Client: The target is the acyl-CoA thioester hydrolase YbgC from Planctomycetota. How can a nanobody grip a site that combines polar strand backbone, greasy side chains and several acidic groups?

Target: MGLLHHANYLTFFEMGRTELFRAQGGNYRRMEELKLYFVVASIQVKFKRPARYDDLLTVETSIARESPAKLEHHYEIFRDGQLLCSADSVIACVDENGNVQRIPSDLANITGV

Starting nanobody: EVQLVESGGGLVQPGGSLRLSCAASGFTFSDSYMSWVRQAPGKGLEWVATISPDGSYTDYVDSVQGRFTISRDNAKKSLYLQMNSLRAEDTAVYYCASTLRLKGIGVVIVGKRGQGTLVTVSS

Structure prediction before any mutation:
């Protein structure tokens, strides 16, 4: 059975939101300097069709909503134009102790969604 | 900020040819894998072709293999798609996209894509 394990989708979503942040001018070094971290507060996944390990998948990530301390993303995974899976996540900005913090204003301007 | 601007789309008869272009800015183009993806009416995104940063590796979806050629000019920060022997099934909006490396996995992670250019293949 060559079906792709559902847990791999979470890795693809992480790659997607990381690349989107970087493509919008995001600065992970600035986050490291401030001892701030993006963590998954929630994620909801809707599976429509299975994928196989040898499938070529296209993963698209978009920003659904941005607030002072959170980023919300929407994800879609396609095979040959067919939607296999969609998801939504809430990403929170936290400090080293796990306390919610505001996204630095210079980074919020860069995300400008 | 990353900008990708596609051009070269239009109406063409079956069997015809078009050359798409994409002007890129706001990132180190020469370090990026670049891809063409397309969206046919009523469908989601379909990967079409990928080219490595130095242009030494290209790959294509089976349905366009032998008909389409992806290329790049790193000095001009430009990506191209030469489309020959066009078919009605190639009708779609075509997008230029920066993508994550595909080495070792069969996944195209679309980072940023442009507004697209419409290709209509109609008899």
């Amino acid at each position: 059975m060559g079906l792709l394990h559902h847990a791999n989708y979470l890795t693809f979503f992480e790659m997607g939101r990381t690349e989107l942040f970087r493509a919008q001018g995001g600065n992970y070094r600035r986050m490291e300097e401030l001892k701030l971290y993006f963590v998954v507060a929630s994620i909801q996944v809707k599976f429509k069709r299975p994928a196989r390990y040898d499938d070529l998948l296209t993963v698209e990530t978009s920003i659904a909503r941005e607030s002072p301390a959170k980023l919300e993303h929407h994800y879609e995974i396609f095979r040959d134009g067919q939607l296999l899976c969609s998801a939504d996540s809430v990403i929170a900005c936290v400090d080293e102790n796990g306390n919610v913090q505001r996204i630095p204003s210079d980074l919020a301007n860069i995300t400008g969604v | 900020e990353v900008q990708l601007v596609e051009s070269g789309g239009g109406l063409v008869q079956p069997g015809g040819s078009l050359r798409l272009s994409c002007a890129a800015s706001g990132f180190t183009f020469s370090d990026s894998y670049m891809s063409w993806v397309r969206q046919a009416p009523g469908k989601g995104l379909e990967w079409v072709a990928t080219i490595s940063p130095d242009g030494s590796y290209t790959d294509y979806v089976d349905s366009v293999q032998g008909r389409f050629t992806i290329s790049r000019d790193n000095a001009k920060k430009s990506l191209y798609l030469q489309m020959n022997s066009l078919r009605a099934e190639d009708t779609a909006v075509y997008y230029c996209a920066s993508t994550l490396r595909l080495k070792g996995i069969g996944v195209v992670i679309v980072g940023k894509r442009g507004q697209g250019t419409l290709v209509t293949v109609s008899s």

Consultant: Single swaps in the binder let us examine that, each compared with the best design so far, the template. All structures and outcomes here are computed from models of the interface, not measured. Numbering runs sequentially along each chain, with no antibody scheme.

Client: What does Gly106Pro do, in CDR3?

Consultant: It is predicted to boost binding and becomes the template. Glycine offers a backbone hydrogen bond to target Leu57. Proline keeps it and also rests against target Asp54, Asp55 and Leu56, although binder Leu45 loses its backbone bond to target Gly81. The ring probably adds contact surface while stiffening the loop.

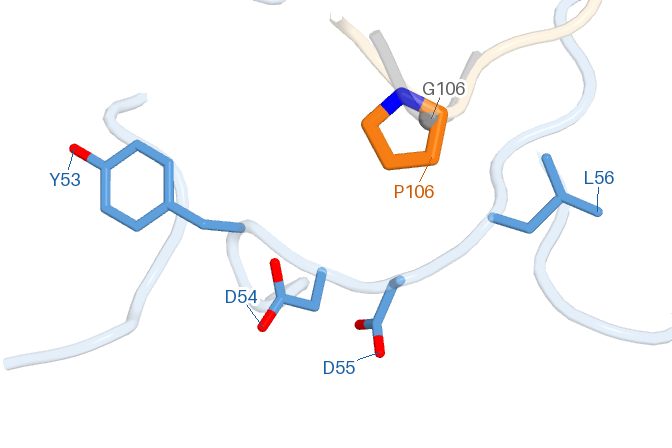
Gly106Pro beside target Tyr53, Asp54, Asp55 and Leu56, with the old residue gray, the new one orange and the target blue. Throughout, dashed lines are the polar contacts of just the one model drawn; the text follows the consensus of the predictions, so the two can differ.

Client: And Leu100Ile, in the same loop?

Consultant: Predicted affinity is about the same, so the template keeps leucine. Leucine lies against target Glu19, and isoleucine touches Met15 as well, to no evident advantage.

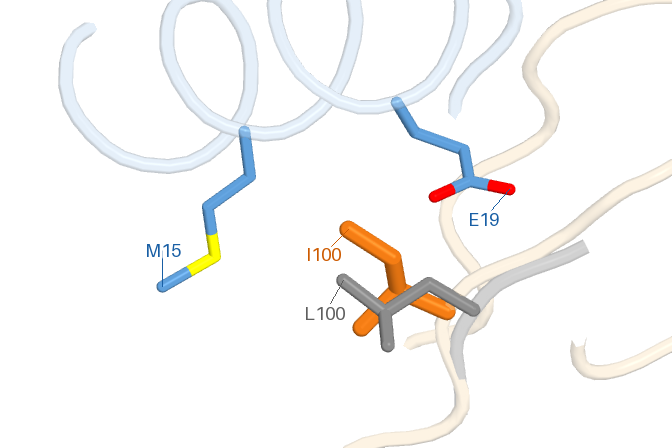
Leu100Ile with target Met15 and Glu19.

Client: How does Pro106Met compare?

Consultant: It underperforms in silico. Methionine retains the backbone bond to target Leu57 and the contact with Leu56, but gives up Asp54 and Asp55. Binder Leu100 and Ile109 also lose packing, while Leu45 and Lys103 gain contacts. A flexible chain seems a poor substitute for the ring, and proline stays.

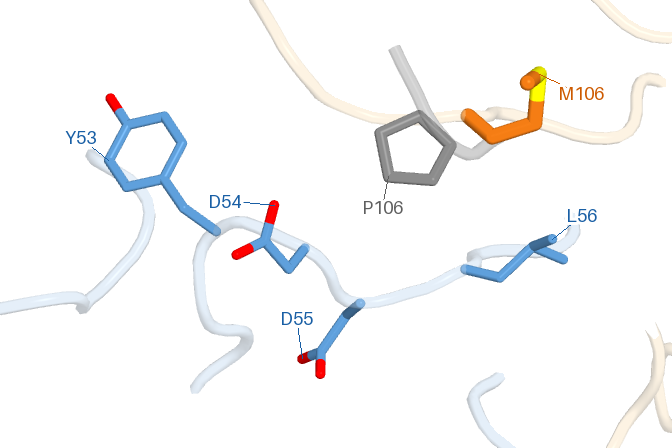
Pro106Met near target Tyr53, Asp54, Asp55 and Leu56.

Client: What about Val108Ile, further along CDR3?

Consultant: That swap is predicted to be harmless, though no improvement, so valine remains. Both residues form backbone hydrogen bonds with target Leu57 and Val59, as paired strands do. Both also branch at the beta carbon, a shape that suits an extended backbone.

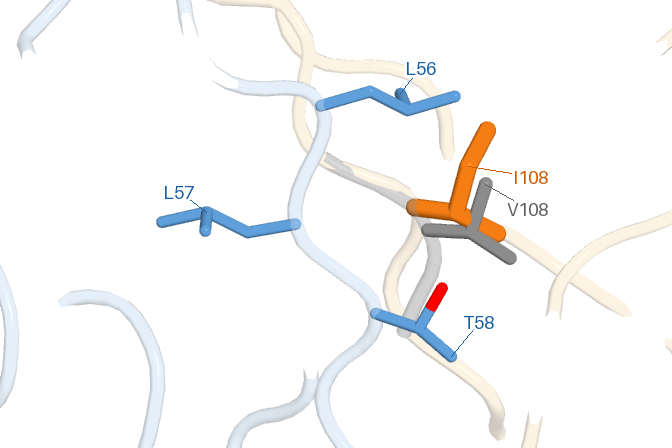
Val108Ile alongside target Leu56, Leu57 and Thr58.

Client: And Ile105Leu, also in CDR3?

Consultant: Predicted affinity is lower, and isoleucine is retained. Either isomer sits against target Phe12, so the contacts do not explain the difference.

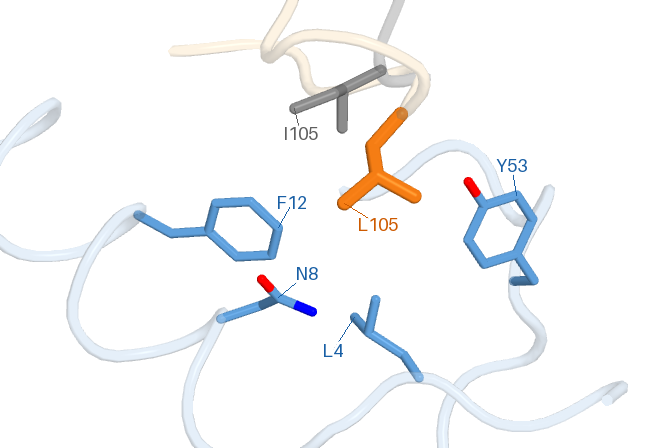
Ile105Leu with target Leu4, Asn8, Phe12 and Tyr53.

Client: What happens with Val110Lys?

Consultant: It is expected to reduce affinity sharply. This CDR3 valine bonds through its backbone to target Val59 and leans on Glu60. With lysine, the binder has no reliable modelled position. One might expect attraction to the glutamate, but a long, charged chain may fit poorly in this strand pairing.

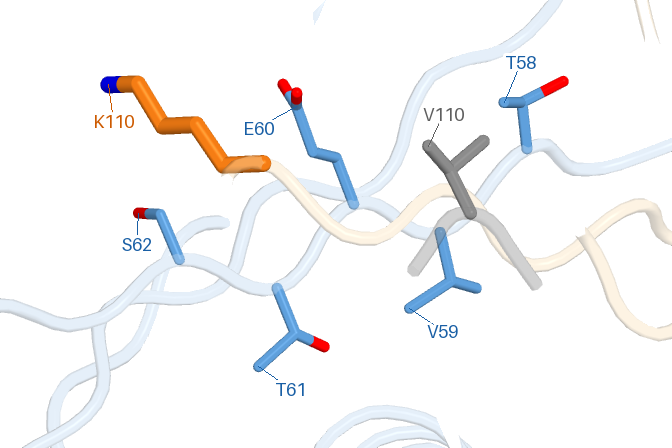
Val110Lys, with the variant overlaid on the earlier design's pose, near target Thr58 through Ser62.

Client: Next door in CDR3, what does Gly111Asp do?

Consultant: It is predicted to be very harmful. Glycine only grazes target Glu19, Leu20 and Thr61, and the aspartate variant cannot be placed with confidence. There may be little room for a side chain, particularly an acidic one near target Glu19.

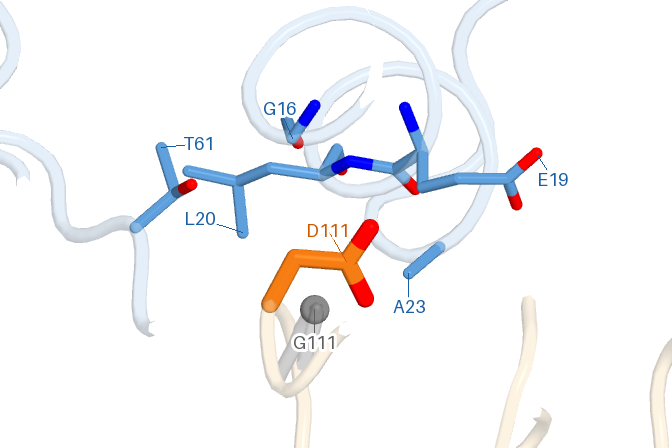
Gly111Asp among target Gly16, Glu19, Leu20, Ala23 and Thr61.

Client: How about Val110Tyr?

Consultant: This step underperforms badly in silico, leaving the template unchanged. Valine's bond to target Val59 and contact with Glu60 give way to an uncertain binding arrangement. Tyrosine is uncharged, which suggests that size or shape matters here.

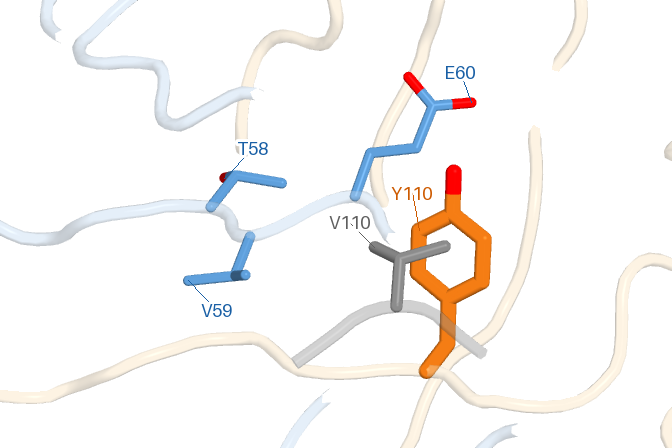
Val110Tyr beside target Thr58, Val59 and Glu60.

Client: What of Leu102His, earlier in CDR3?

Consultant: It outperforms the template in silico and is carried forward with Pro106. Leucine contacts target Phe12 and Met15. Histidine keeps both, reaches Thr11 and hydrogen bonds to Asn8, so a flat ring with polar nitrogens plausibly suits this partly polar helix face.

Other contacts rearrange too. Binder Leu45 and Val108 now touch target Thr58, and Leu45 regains its bond to target Gly81. Binder Pro106 loses its contact with target Asp54 and its bond to Leu57, while binder Ile109 leaves target Phe12.

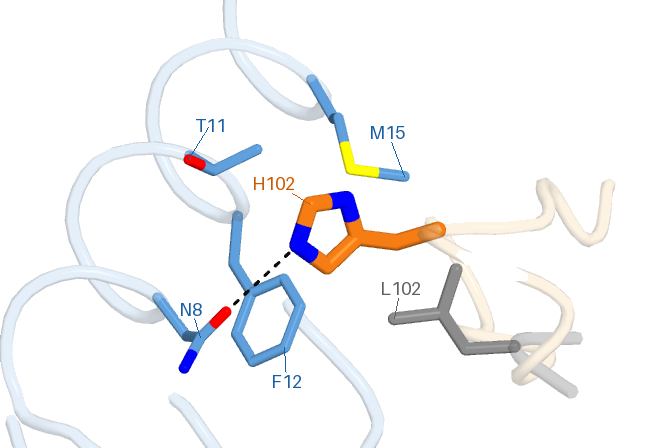
Leu102His, with the old binder overlaid on the new pose, near target Asn8, Thr11, Phe12 and Met15.

Client: And His102Gly?

Consultant: It is predicted to diminish binding, so histidine stays. Glycine loses the hydrogen bond to target Asn8 and only brushes Phe12 and Met15. Binder Lys103 picks up target Thr11, but that apparently cannot replace the ring.

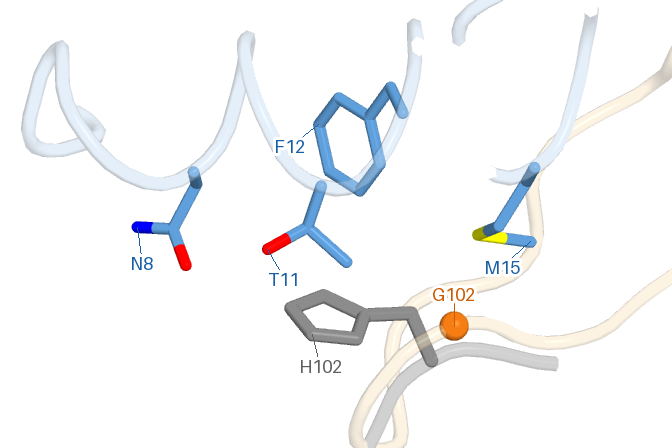
His102Gly facing target Asn8, Thr11, Phe12 and Met15.

Client: What does Val108Pro give?

Consultant: Predicted affinity is far lower. Valine bonds to target Leu57 and Val59 and touches Thr58, whereas the proline variant has no dependable pose. Proline lacks the backbone amide hydrogen used in strand pairing, which is a likely cause.

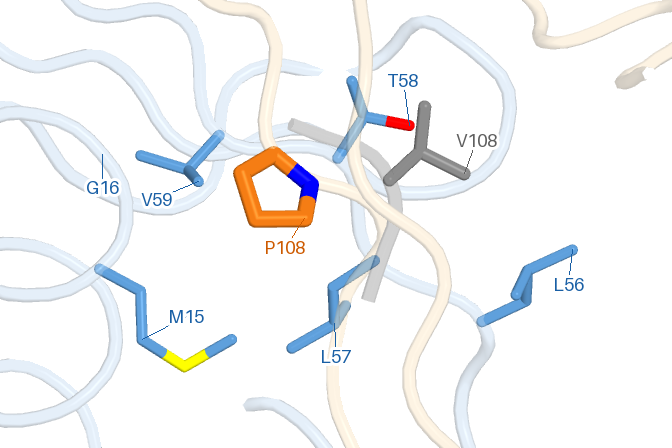
Val108Pro with target Met15, Gly16 and Leu56 through Val59.

Client: And Val108Trp?

Consultant: A large loss of affinity is expected. Tryptophan preserves the backbone bonds but lies against target Leu56 instead of Thr58. Binder Ile105 and Pro106 gain contacts, while Leu45 loses target Thr58 and Gly81, and binder Ile109 loses target Glu19. The bulky ring may disturb the fit of its neighbours.

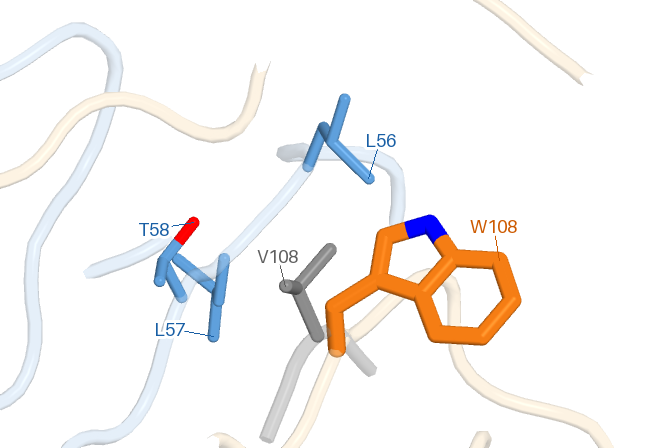
Val108Trp next to target Leu56, Leu57 and Thr58.

Client: Over in CDR2, how does Thr50Pro fare?

Consultant: It is predicted to diminish binding severely. Threonine just skims target Leu56 and proline makes no consistent contact, while binder Ile109 gains target Val59. Such small changes hardly explain the result, though proline might distort the nanobody's own strand.

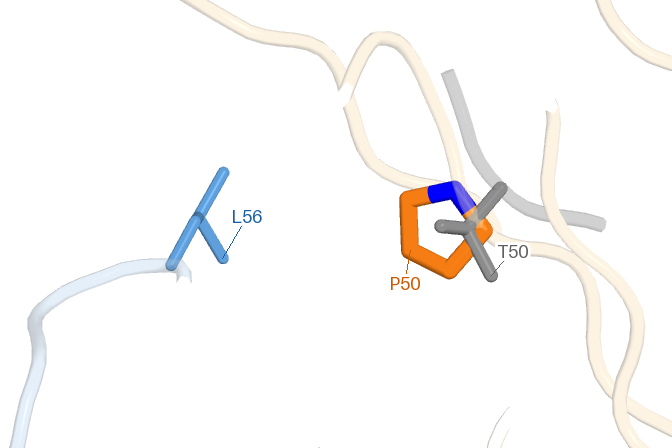
Thr50Pro near target Leu56.

Client: What about Val110Phe?

Consultant: It underperforms in silico, though less severely than lysine or tyrosine. Like valine in this template, phenylalanine makes backbone bonds to target Val59 and Thr61 and rests on Glu60. Binder Ile109 also gains target Val59. The contacts show no clear penalty, but the ring may suit the strand less well than compact valine.

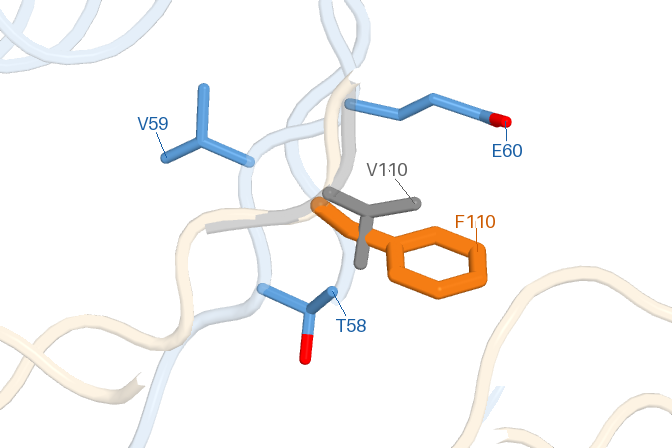
Val110Phe alongside target Thr58, Val59 and Glu60.

Client: And Val110Trp?

Consultant: That is predicted to be highly harmful. No trustworthy pose emerges to replace valine's contacts with target Val59, Glu60 and Thr61. This again suggests that bulk is poorly tolerated here.

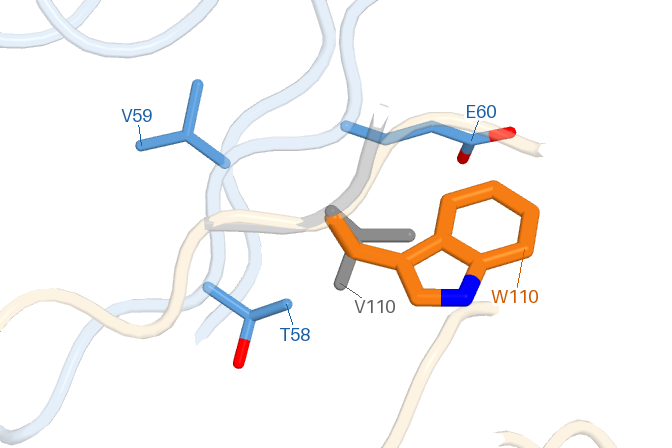
Val110Trp with target Thr58, Val59 and Glu60.

Client: How does Val110Thr do?

Consultant: Predicted affinity is much lower, so valine remains. Threonine keeps the same backbone bonds and the contact with target Glu60. However, binder framework residue Arg113 loses its salt bridge to that glutamate and touches target Ala23, while binder Ile109 gains target Val59. Threonine is nearly valine's shape with a hydroxyl replacing a methyl, so the position seems to need nonpolar character as well as compactness.

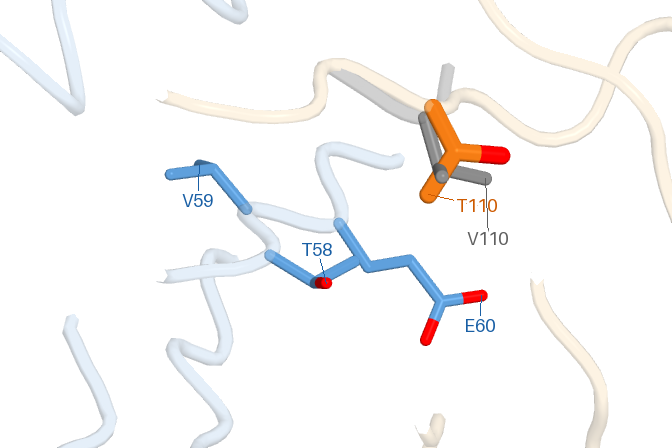
Val110Thr near target Thr58, Val59 and Glu60.

Client: What does Thr50Ile do?

Consultant: It is expected to reduce affinity, and threonine stays. The faint touch on target Leu56 disappears, although binder Ile105 and Ile109 gain target Phe12 and Val59, respectively. As with proline, the contacts explain little. Threonine may matter mainly to the binder's own structure.

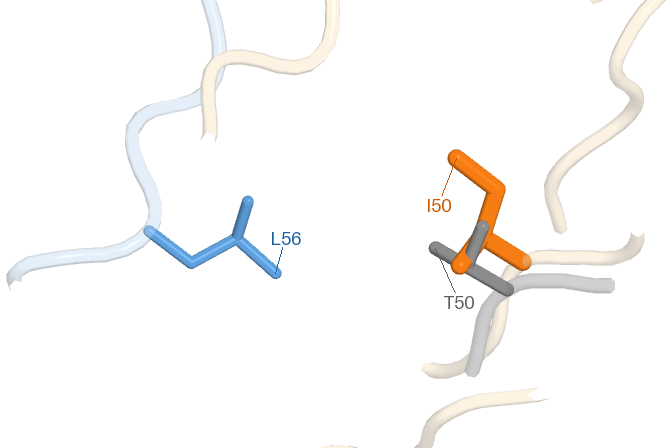
Thr50Ile beside target Leu56.

Client: And Tyr33Asp, in CDR1?

Consultant: This swap is expected to enhance affinity, and it joins the template. Neither residue contacts the target consistently, and no other contacts change. Any benefit is presumably indirect, and the interface does not reveal its cause.

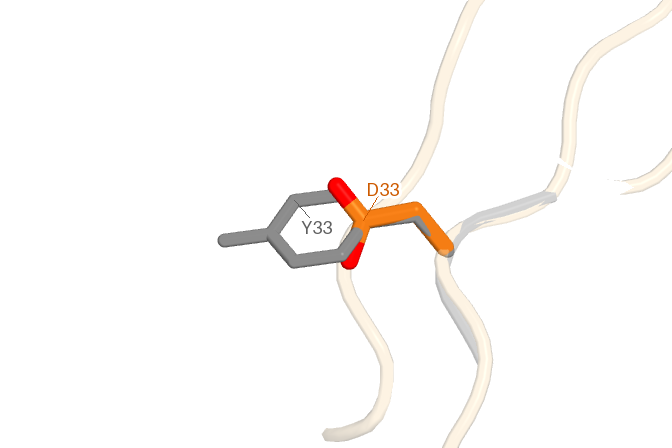
Tyr33Asp, with no target residue near enough to be drawn.

Client: What comes of Val108Met?

Consultant: It underperforms by a wide margin in silico. Methionine keeps the bonds to target Leu57 and Val59 and touches Leu56 as well as Thr58, but the binder shifts. Its Val2 loses a backbone bond to target Ala23, and its Val110 packing and Arg113 salt bridge with target Glu60 both disappear. With only isoleucine matching valine, this position appears to prefer beta-branched side chains.

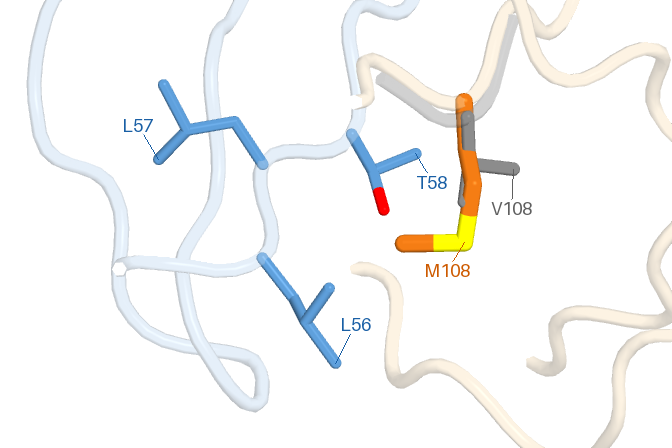
Val108Met alongside target Leu56, Leu57 and Thr58.

Client: Which design comes out best overall?

Consultant: The one carrying Tyr33Asp + Leu102His + Gly106Pro. It far outperforms the starting nanobody in silico, and its interface is predicted with confidence.

Its sequence: EVQLVESGGGLVQPGGSLRLSCAASGFTFSDSDMSWVRQAPGKGLEWVATISPDGSYTDYVDSVQGRFTISRDNAKKSLYLQMNSLRAEDTAVYYCASTLRHKGIPVVIVGKRGQGTLVTVSS

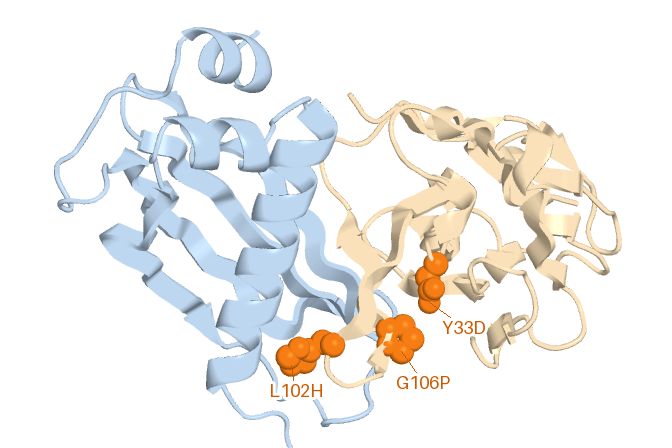
The whole final complex, with the target pale blue, the binder pale orange and the side chains that differ from the start as orange spheres.

Client: So what does this target want from a binder?

Consultant: The predictions favor a CDR3 that pairs with the target strand at Leu57, Val59 and Thr61 through binder positions 108 and 110. They prefer valine or isoleucine at 108, valine at 110 and glycine at 111. Earlier in the loop, they favor histidine at 102 against the target helix, isoleucine at 105 and proline at 106 against target Leu56, while binder position 100 accepts leucine or isoleucine.

The framework carries part of the modelled interface too. Binder Gly44 through Trp47 meet the target around Leu56, Phe78, Asp80 and Gly81, binder Val2 meets target Ala23, and binder Arg113 pairs with target Glu60. Aspartate at binder position 33 and threonine at 50 are favored for less clear reasons.

The predictions argue against proline or long, bulky side chains at 108, large or polar ones at 110, aspartate at 111 and removal of the side chain at 102. An added local contact counts for little if the surrounding fit suffers.